# Nanobody swaps against a Gerbera lipid-transfer protein

Target, the non-specific lipid-transfer protein of Gerbera hybrida: ISCGQVTSGLVPCFGYLAAGGPVPPACCNGVRGLNNAAKTTPDRQTACGCLKGILAANTRINLNNANSLPGKCGISIGYKITPNIDCSKIH

Starting nanobody (VHH): QLQLVESGGGLVQAGGSMRLSCAASRNIEDMLGGWHRQAPGKQRELVAKIFADLTNYADSVKGRFTISRDNTKNTVYLQMNSLKVEDTAVYYCAATDYAVNREYWGQGTQVTVSS

Predicted complex (target, then binder):
Amino acid sequence: ISCGQVTSGLVPCFGYLAAGGPVPPACCNGVRGLNNAAKTTPDRQTACGCLKGILAANTRINLNNANSLPGKCGISIGYKITPNIDCSKIH
Amino acid sequence: QLQLVESGGGLVQAGGSMRLSCAASRNIEDMLGGWHRQAPGKQRELVAKIFADLTNYADSVKGRFTISRDNTKNTVYLQMNSLKVEDTAVYYCAATDYAVNREYWGQGTQVTVSS
């Protein structure tokens, strides 16, 4: 998995991540696709790092919306999305 | 190991343009790329950062500087336009690998803007 893939998959989500409101179906398709692609511990640690990079570069993202998104798409990722996650501890 | 080498610095007249390059020794497309600068007697400050296609700029350079990357060359760029004397500094390239909490820095390149 790469951060280009993660970022591309989440493009349909950026409106929701900034402003809230309804989650577009394309956003949830992206979230599910990325969840399915992150199969190994290294994949999940890489995906975690990609999320931190997205947060670092896109300051409009609301963290409450980011943390609500997996559940709204029927996915559990097992950690809270914050700028200070230690991705090396994700298993 | 990751090595970062900056190039493209030098002397430029105020109002001029200059492009800095940061060549990485391996693929950095999954990392946060960044440019920082340090003027004499001042603290190092963030200039610009890039992650995938997402970019963010310091207010002091917004509209004048553009960060970009070419992943086929493992290179991050800083295009600097409308340069001012206050842009004079050593410019440092940085790359942050959030998956393993590692931060890498180049040795810097001097940019001098003369009036």

Residues are numbered sequentially along each chain, not by an antibody scheme. The site is mostly helical. The binder's CDR1 meets the target's N-terminus at S2 and C3 and also reaches A56. CDR2 lies across target C3, T7, F14 and the helix running through C50 to A57, while CDR3 meets that helix around K52 and extends to loop residue D86.

All structures and outcomes here are predicted, and none is measured. Each trial is compared with the baseline, the best design so far.

## 1. L32T

Binder L32, in CDR1, rests against target A56. With threonine there, the modelled interface deteriorates sharply. T32 only grazes target G53, and contacts shift in all three CDRs, with binder L54 losing target F14. The shorter, more polar side chain probably cannot replace leucine's packing.

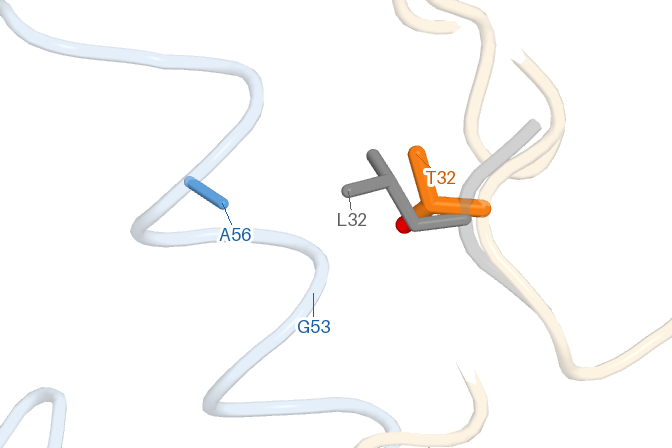
L32T beside target G53 and A56, with the old side chain gray, the new one orange and target residues blue. These views use one predicted model apiece and draw its polar contacts as dashes; the text counts only contacts that most of the models share.

## 2. D30R

Binder D30, also in CDR1, lies against target S2 and C3 and hydrogen-bonds to the C3 backbone. Arginine is predicted to destabilize the complex greatly. R30 loses the bond and keeps only a faint touch on C3. A long, positive side chain seems poorly suited to a spot where a short one can accept a backbone hydrogen bond.

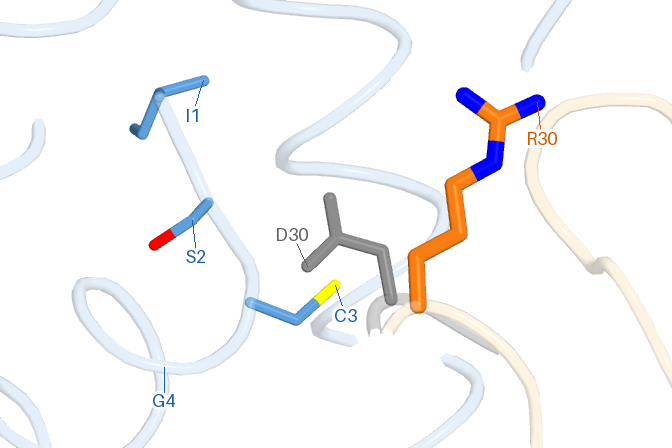
D30R with target I1, S2, C3 and G4.

## 3. D30N

The same aspartate, bonded to the target's C3 backbone, becomes its neutral amide. The modelled interface improves, and D30N enters the baseline. N30 keeps that bond and adds one to the backbone of target I1, while binder L54 picks up target T7. Asparagine can donate as well as accept hydrogen bonds, which may explain the gain.

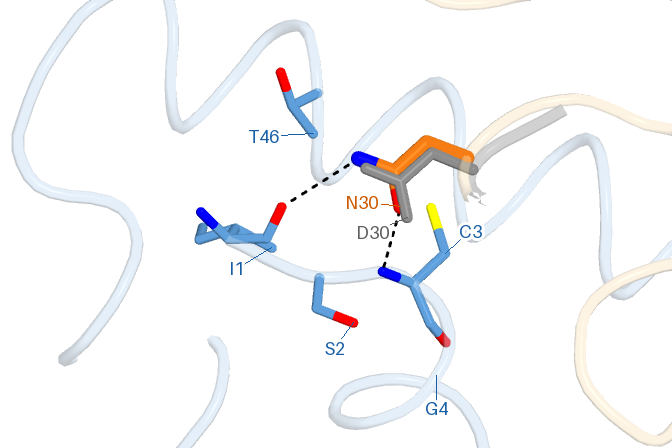
D30N with target I1 through G4 and T46.

## 4. A52V

Binder A52, in CDR2, touches target T7. Valine is predicted to stabilize the complex and is carried forward. V52 covers target C3 and G4 as well as T7. The added nonpolar contact apparently outweighs the loss of binder N30's bond to target I1 and of binder L54's packing on target A57.

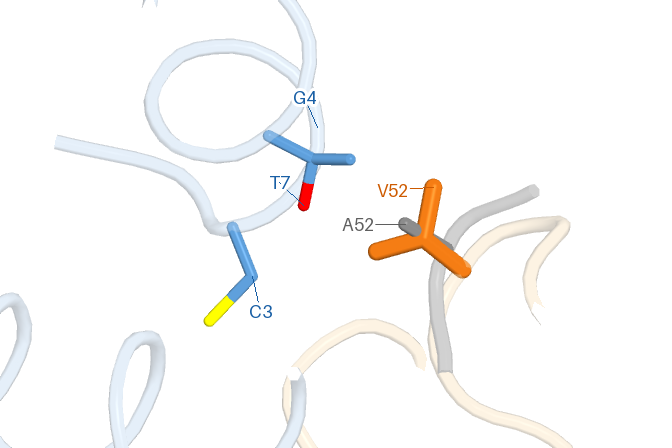
A52V with target C3, G4 and T7.

## 5. K49D/F51H/D53H/Y98Q

Binder K49 bonds to the backbone of target A56, and binder D53 skims target T7. Of the binder's rings, F51 covers target C3, C50, G53 and I54, and Y98 covers target G49, K52, G53 and A56. The modelled interface deteriorates severely, and the binder cannot be placed reliably. Making both ring positions more polar is a plausible cause, though no swap is isolated.

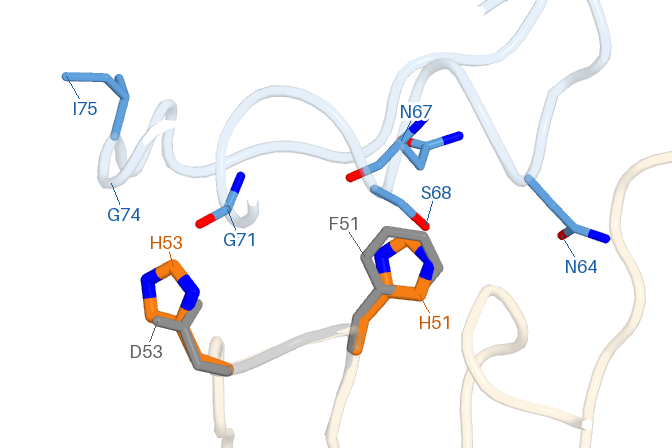
F51H and D53H near target N64, N67 and S68, with the old binder laid onto the new pose.

## 6. N30F/T55F/A99Q/N101Y

Binder N30 and A99 bond to the backbones of target C3 and S88, while binder T55 and N101 brush target A57 and D86. Together the swaps are predicted to destabilize the complex greatly. No dependable pose emerges, so contacts cannot explain the result, although phenylalanine cannot make N30's side-chain hydrogen bond.

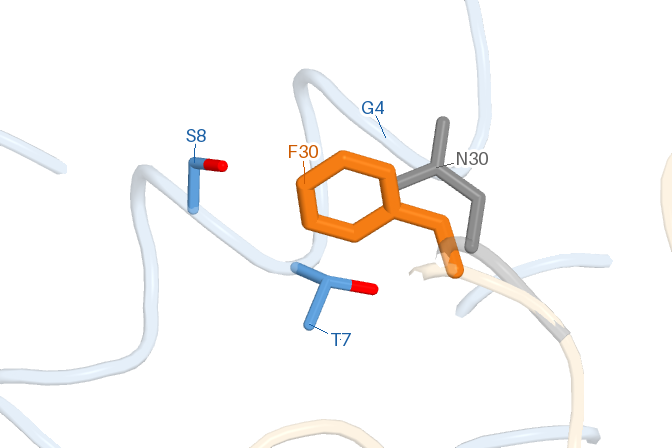
N30F near target G4, T7 and S8, with the old binder superposed on the new pose.

## 7. N101D

Binder N101, in CDR3, sits just within reach of target D86. The modelled interface is essentially unchanged by the swap, and the baseline stays. D101 forms a salt bridge with target K52. The cost of stripping water from the charges, or the nearby acidic D86, may cancel the benefit.

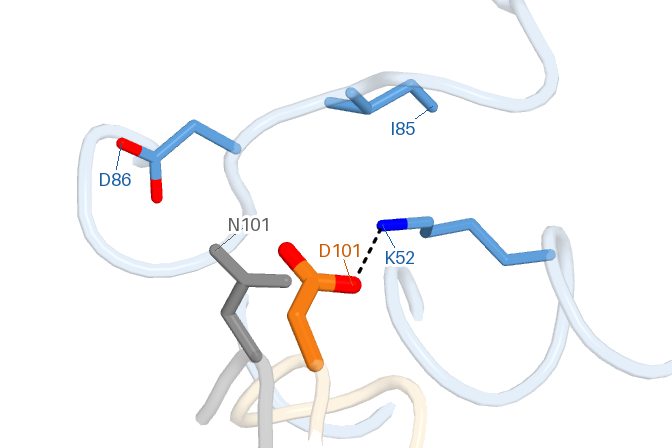
N101D with target K52, I85 and D86.

## 8. L32W/F51Y/N56A/Y98H

Binder L32 touches target A56, and binder F51 and Y98 flank target G53. Binder N56 meets target A57 and bonds to target T59. A large deterioration of the modelled interface follows. The binder's W32, Y51 and H98 form new hydrogen bonds with target G53, C50 and K52, but its position 56 loses contact and its K49 lets go of target A56. The bulkier rings may disturb the fit along the helix, though the blame cannot be divided.

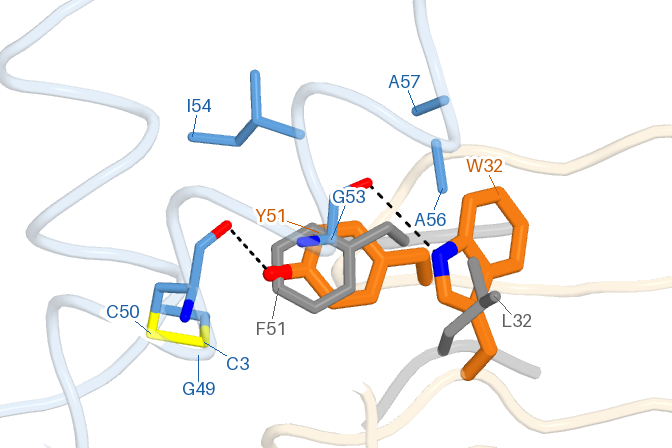
F51Y and L32W with target C3, C50, G53, I54, A56 and A57.

## 9. N30D/D53I/V100I/N101D

Binder N30 bonds to target C3, while binder D53, V100 and N101 lightly touch target T7, S88 and D86. Predicted stability holds about level, and the swaps are not kept. Binder D30 retains the C3 bond, D101 pairs with target K52, and I53 only grazes target T7 and V11. Binder L54 regains target A57, but L32 and K49 lose their packing against target A56, so small gains and losses may cancel.

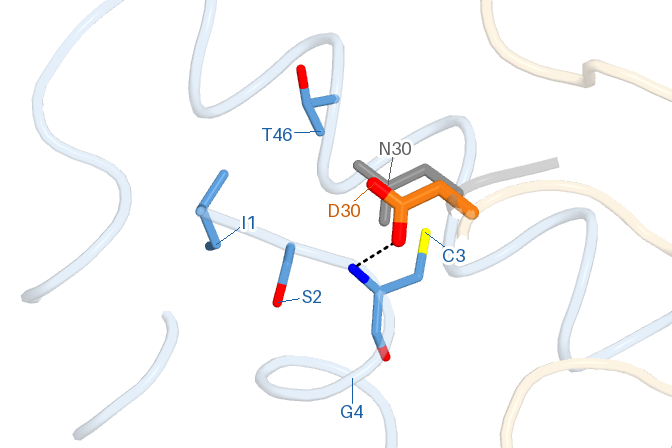
N30D with target I1 through G4 and T46.

## 10. N30L/L32W/F51Q/V52L

Binder N30, F51 and V52 all meet target C3, and binder L32 meets target A56. The modelled interface deteriorates badly, leaving the pose uncertain. Removing a hydrogen-bonding side chain and an aromatic ring together probably undoes the fit around C3, but the individual effects are unknown.

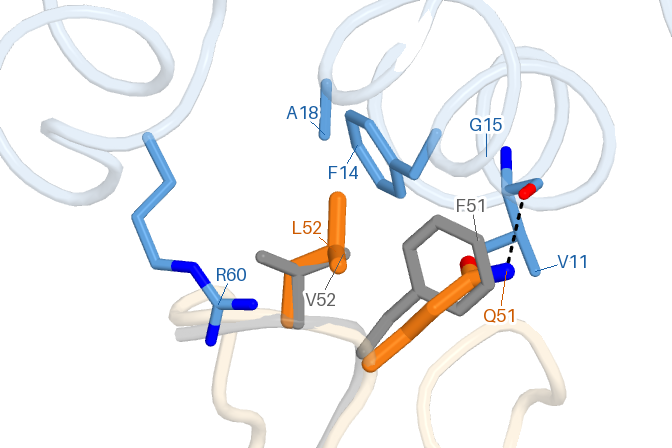
F51Q and V52L near target V11, F14 and A18, with the old binder laid onto the new pose.

## 11. N30L/K49P/F51L/A99S

Binder N30, K49 and A99 bond to the target backbone at C3, A56 and S88, and binder F51 lies between target C3 and I54. This set is predicted to destabilize the complex severely, and no trustworthy placement results. Leucine and proline lack the polar groups of N30 and K49, which may contribute.

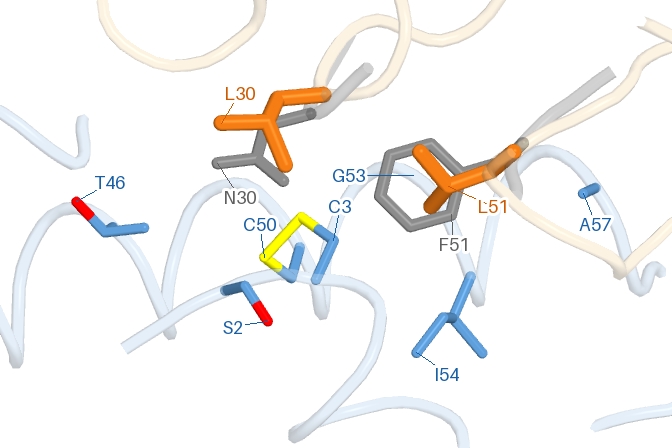
F51L and N30L with target S2, C3, C50, G53 and I54.

## 12. N30D

Binder N30, which touches target C3 and bonds to its backbone, returns to aspartate. The modelled interface neither improves nor deteriorates appreciably, so N30 stays. D30 makes the same contacts. Asparagine's earlier advantage may have depended on the bond to target I1, which disappeared with A52V.

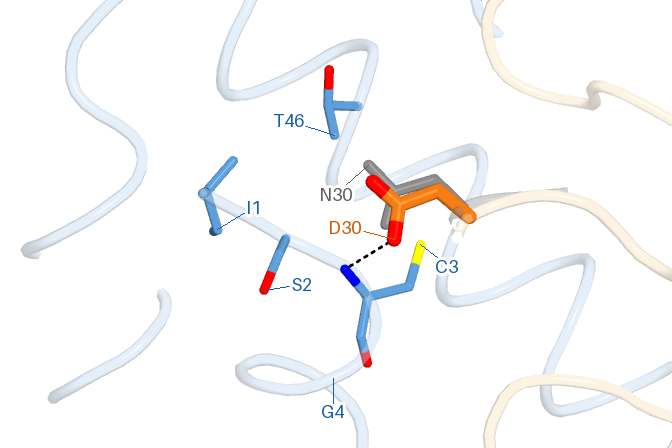
N30D beside target I1, S2, C3, G4 and T46.

## 13. Y98H

Binder Y98 lies along target G49, K52, G53 and A56. Histidine is predicted to destabilize the complex. H98 no longer reaches A56, although its backbone and binder N101 both gain hydrogen bonds to target K52. The larger ring's coverage of the helix seems to matter more than those bonds.

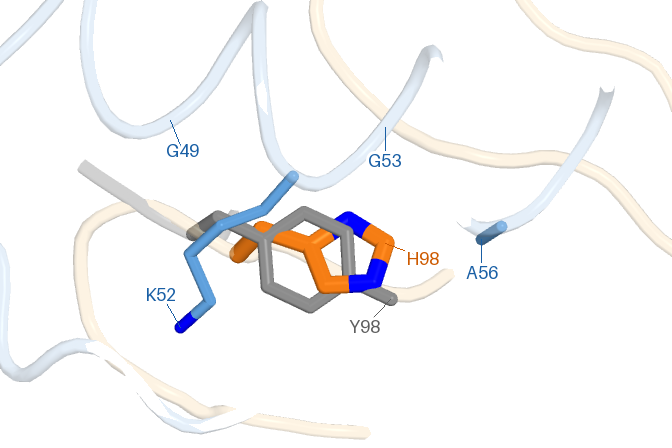
Y98H with target G49, K52, G53 and A56.

## 14. T55I

Binder T55, in CDR2, makes only glancing contact with target A57. The modelled interface deteriorates slightly. I55 is just as peripheral, and binder N101 gains a hydrogen bond to target D86, so the contacts do not explain the dip.

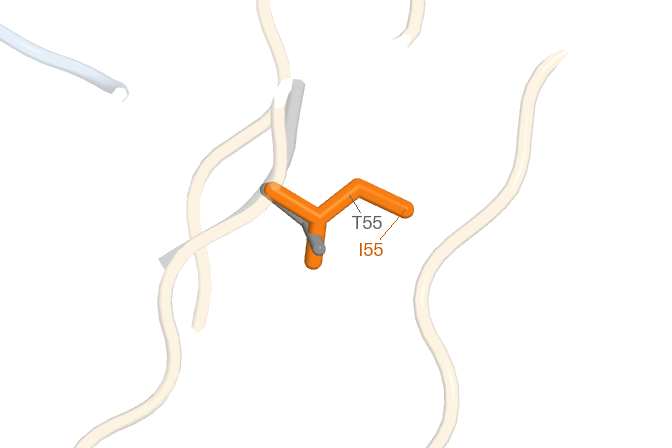
T55I, with no target residue close enough to draw.

## 15. E29D/D53F/T55I/N101D

Binder E29 has no persistent target contact, while binder D53, T55 and N101 skim target T7, A57 and D86. The combination is predicted to stabilize the complex, and all four swaps enter the baseline.

Binder F53 now spreads over target T7, S8 and V11, and binder D101 forms a salt bridge with target K52, close to the like-charged D86. Binder D29 and I55 gain no contacts, and L32 loses target A56. Since N101D alone was neutral and T55I slightly unfavorable, the new ring is the likeliest contributor, though this trial does not isolate it.

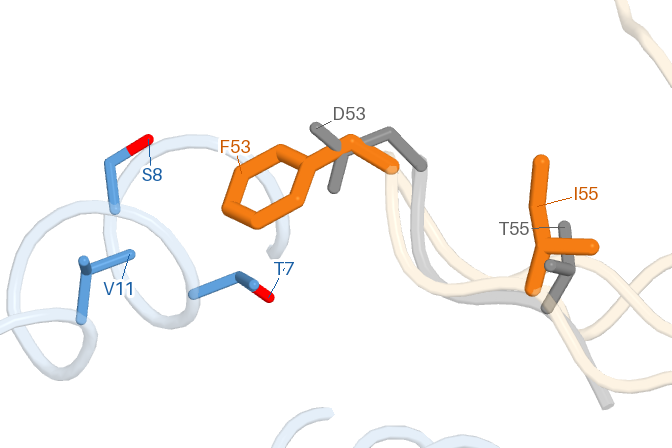
D53F and T55I with target T7, S8 and V11.

## 16. F53I

Binder F53 covers target T7, S8 and V11. With isoleucine, the modelled interface deteriorates a little. I53 holds only T7, and binder L54 loses its own contact with that residue. This suggests a modest advantage for a broad ring on this helix face.

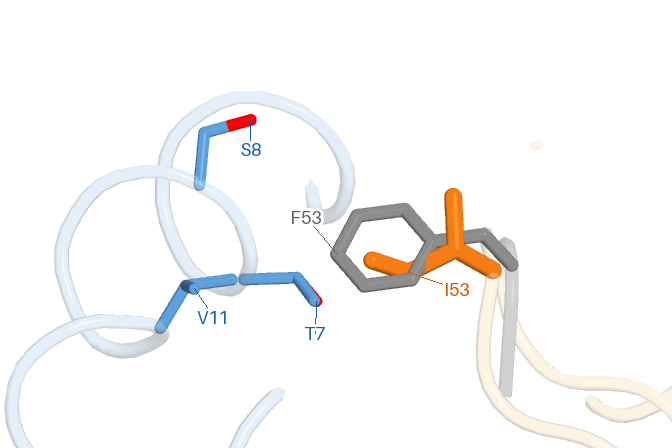
F53I with target T7, S8 and V11.

## 17. N56Y/Y98D/A99S/D101I

Binder Y98 and D101 both engage target K52. Binder N56 grazes target A57 and T59, and binder A99 grazes target Q45, G49, C87 and S88. The swaps are predicted to destabilize the complex greatly, and the pose is too uncertain to read. Losing the Y98 ring is a reasonable suspect given Y98H, but the other swaps may share the blame.

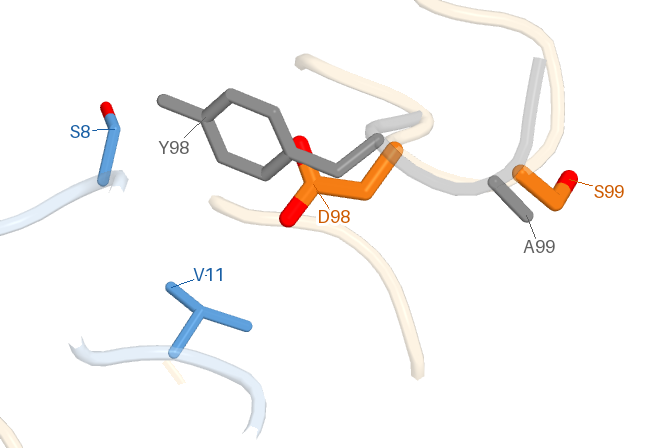
Y98D and A99S near target S8 and V11, with the old binder superposed on the new pose.

## 18. N30D/F53I/R102K/E103T

Binder N30 bonds to target C3, and binder F53 spans target T7, S8 and V11. R102 and E103, in CDR3, make no lasting target contact. The modelled interface deteriorates. Binder D30 keeps the C3 bond and adds target S2, I53 holds only target T7, and K102 and T103 remain out of contact. Reduced packing at position 53 probably contributes, but the contacts do not show why the drop exceeds that of F53I alone.

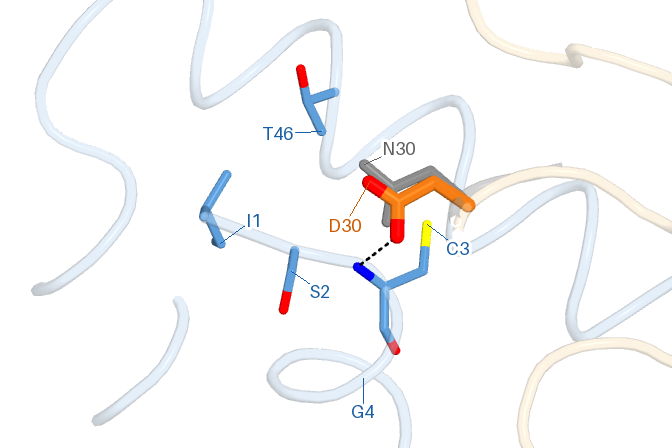
N30D with target I1 through G4 and T46.

## The final design

The best design is the baseline from trial 15, carrying E29D/D30N/A52V/D53F/T55I/N101D. Its interface is confidently modelled and greatly improved over the start.

Final sequence: QLQLVESGGGLVQAGGSMRLSCAASRNIDNMLGGWHRQAPGKQRELVAKIFVFLINYADSVKGRFTISRDNTKNTVYLQMNSLKVEDTAVYYCAATDYAVDREYWGQGTQVTVSS

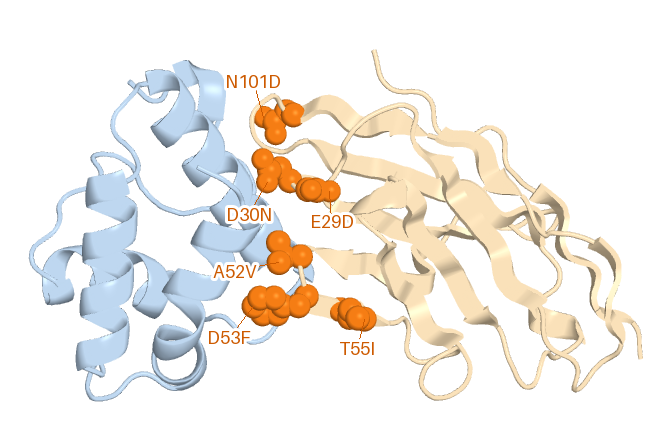
The whole final complex, with the target pale blue, the binder pale orange and side chains that differ from the start as orange spheres.

## What this target wants

The predictions favor a nonpolar CDR2 surface laid across the target's helices. Binder F51 covers target C3, C50, G53 and I54, and binder L54 reaches target T7, F14, I54 and A57. Along the target's first helix, valine is preferred to alanine at binder position 52, and phenylalanine slightly to isoleucine at 53. In CDR3, tyrosine at 98 covers the target from G49 to A56 and fares better than histidine.

Around this core, the models favor a short hydrogen-bond acceptor, asparagine or aspartate, at binder position 30 for the target's C3 backbone. Binder K49 bonds to the backbone of target A56, although it and F51 were changed only alongside other residues. The salt bridge from binder D101 to target K52 is tolerated but brings no clear predicted gain alone.

The predictions argue against arginine at binder position 30, threonine at 32, and replacing several established contact residues at once. Extra hydrogen bonds do not rescue the modelled interface in the trials where L32 or Y98 is replaced.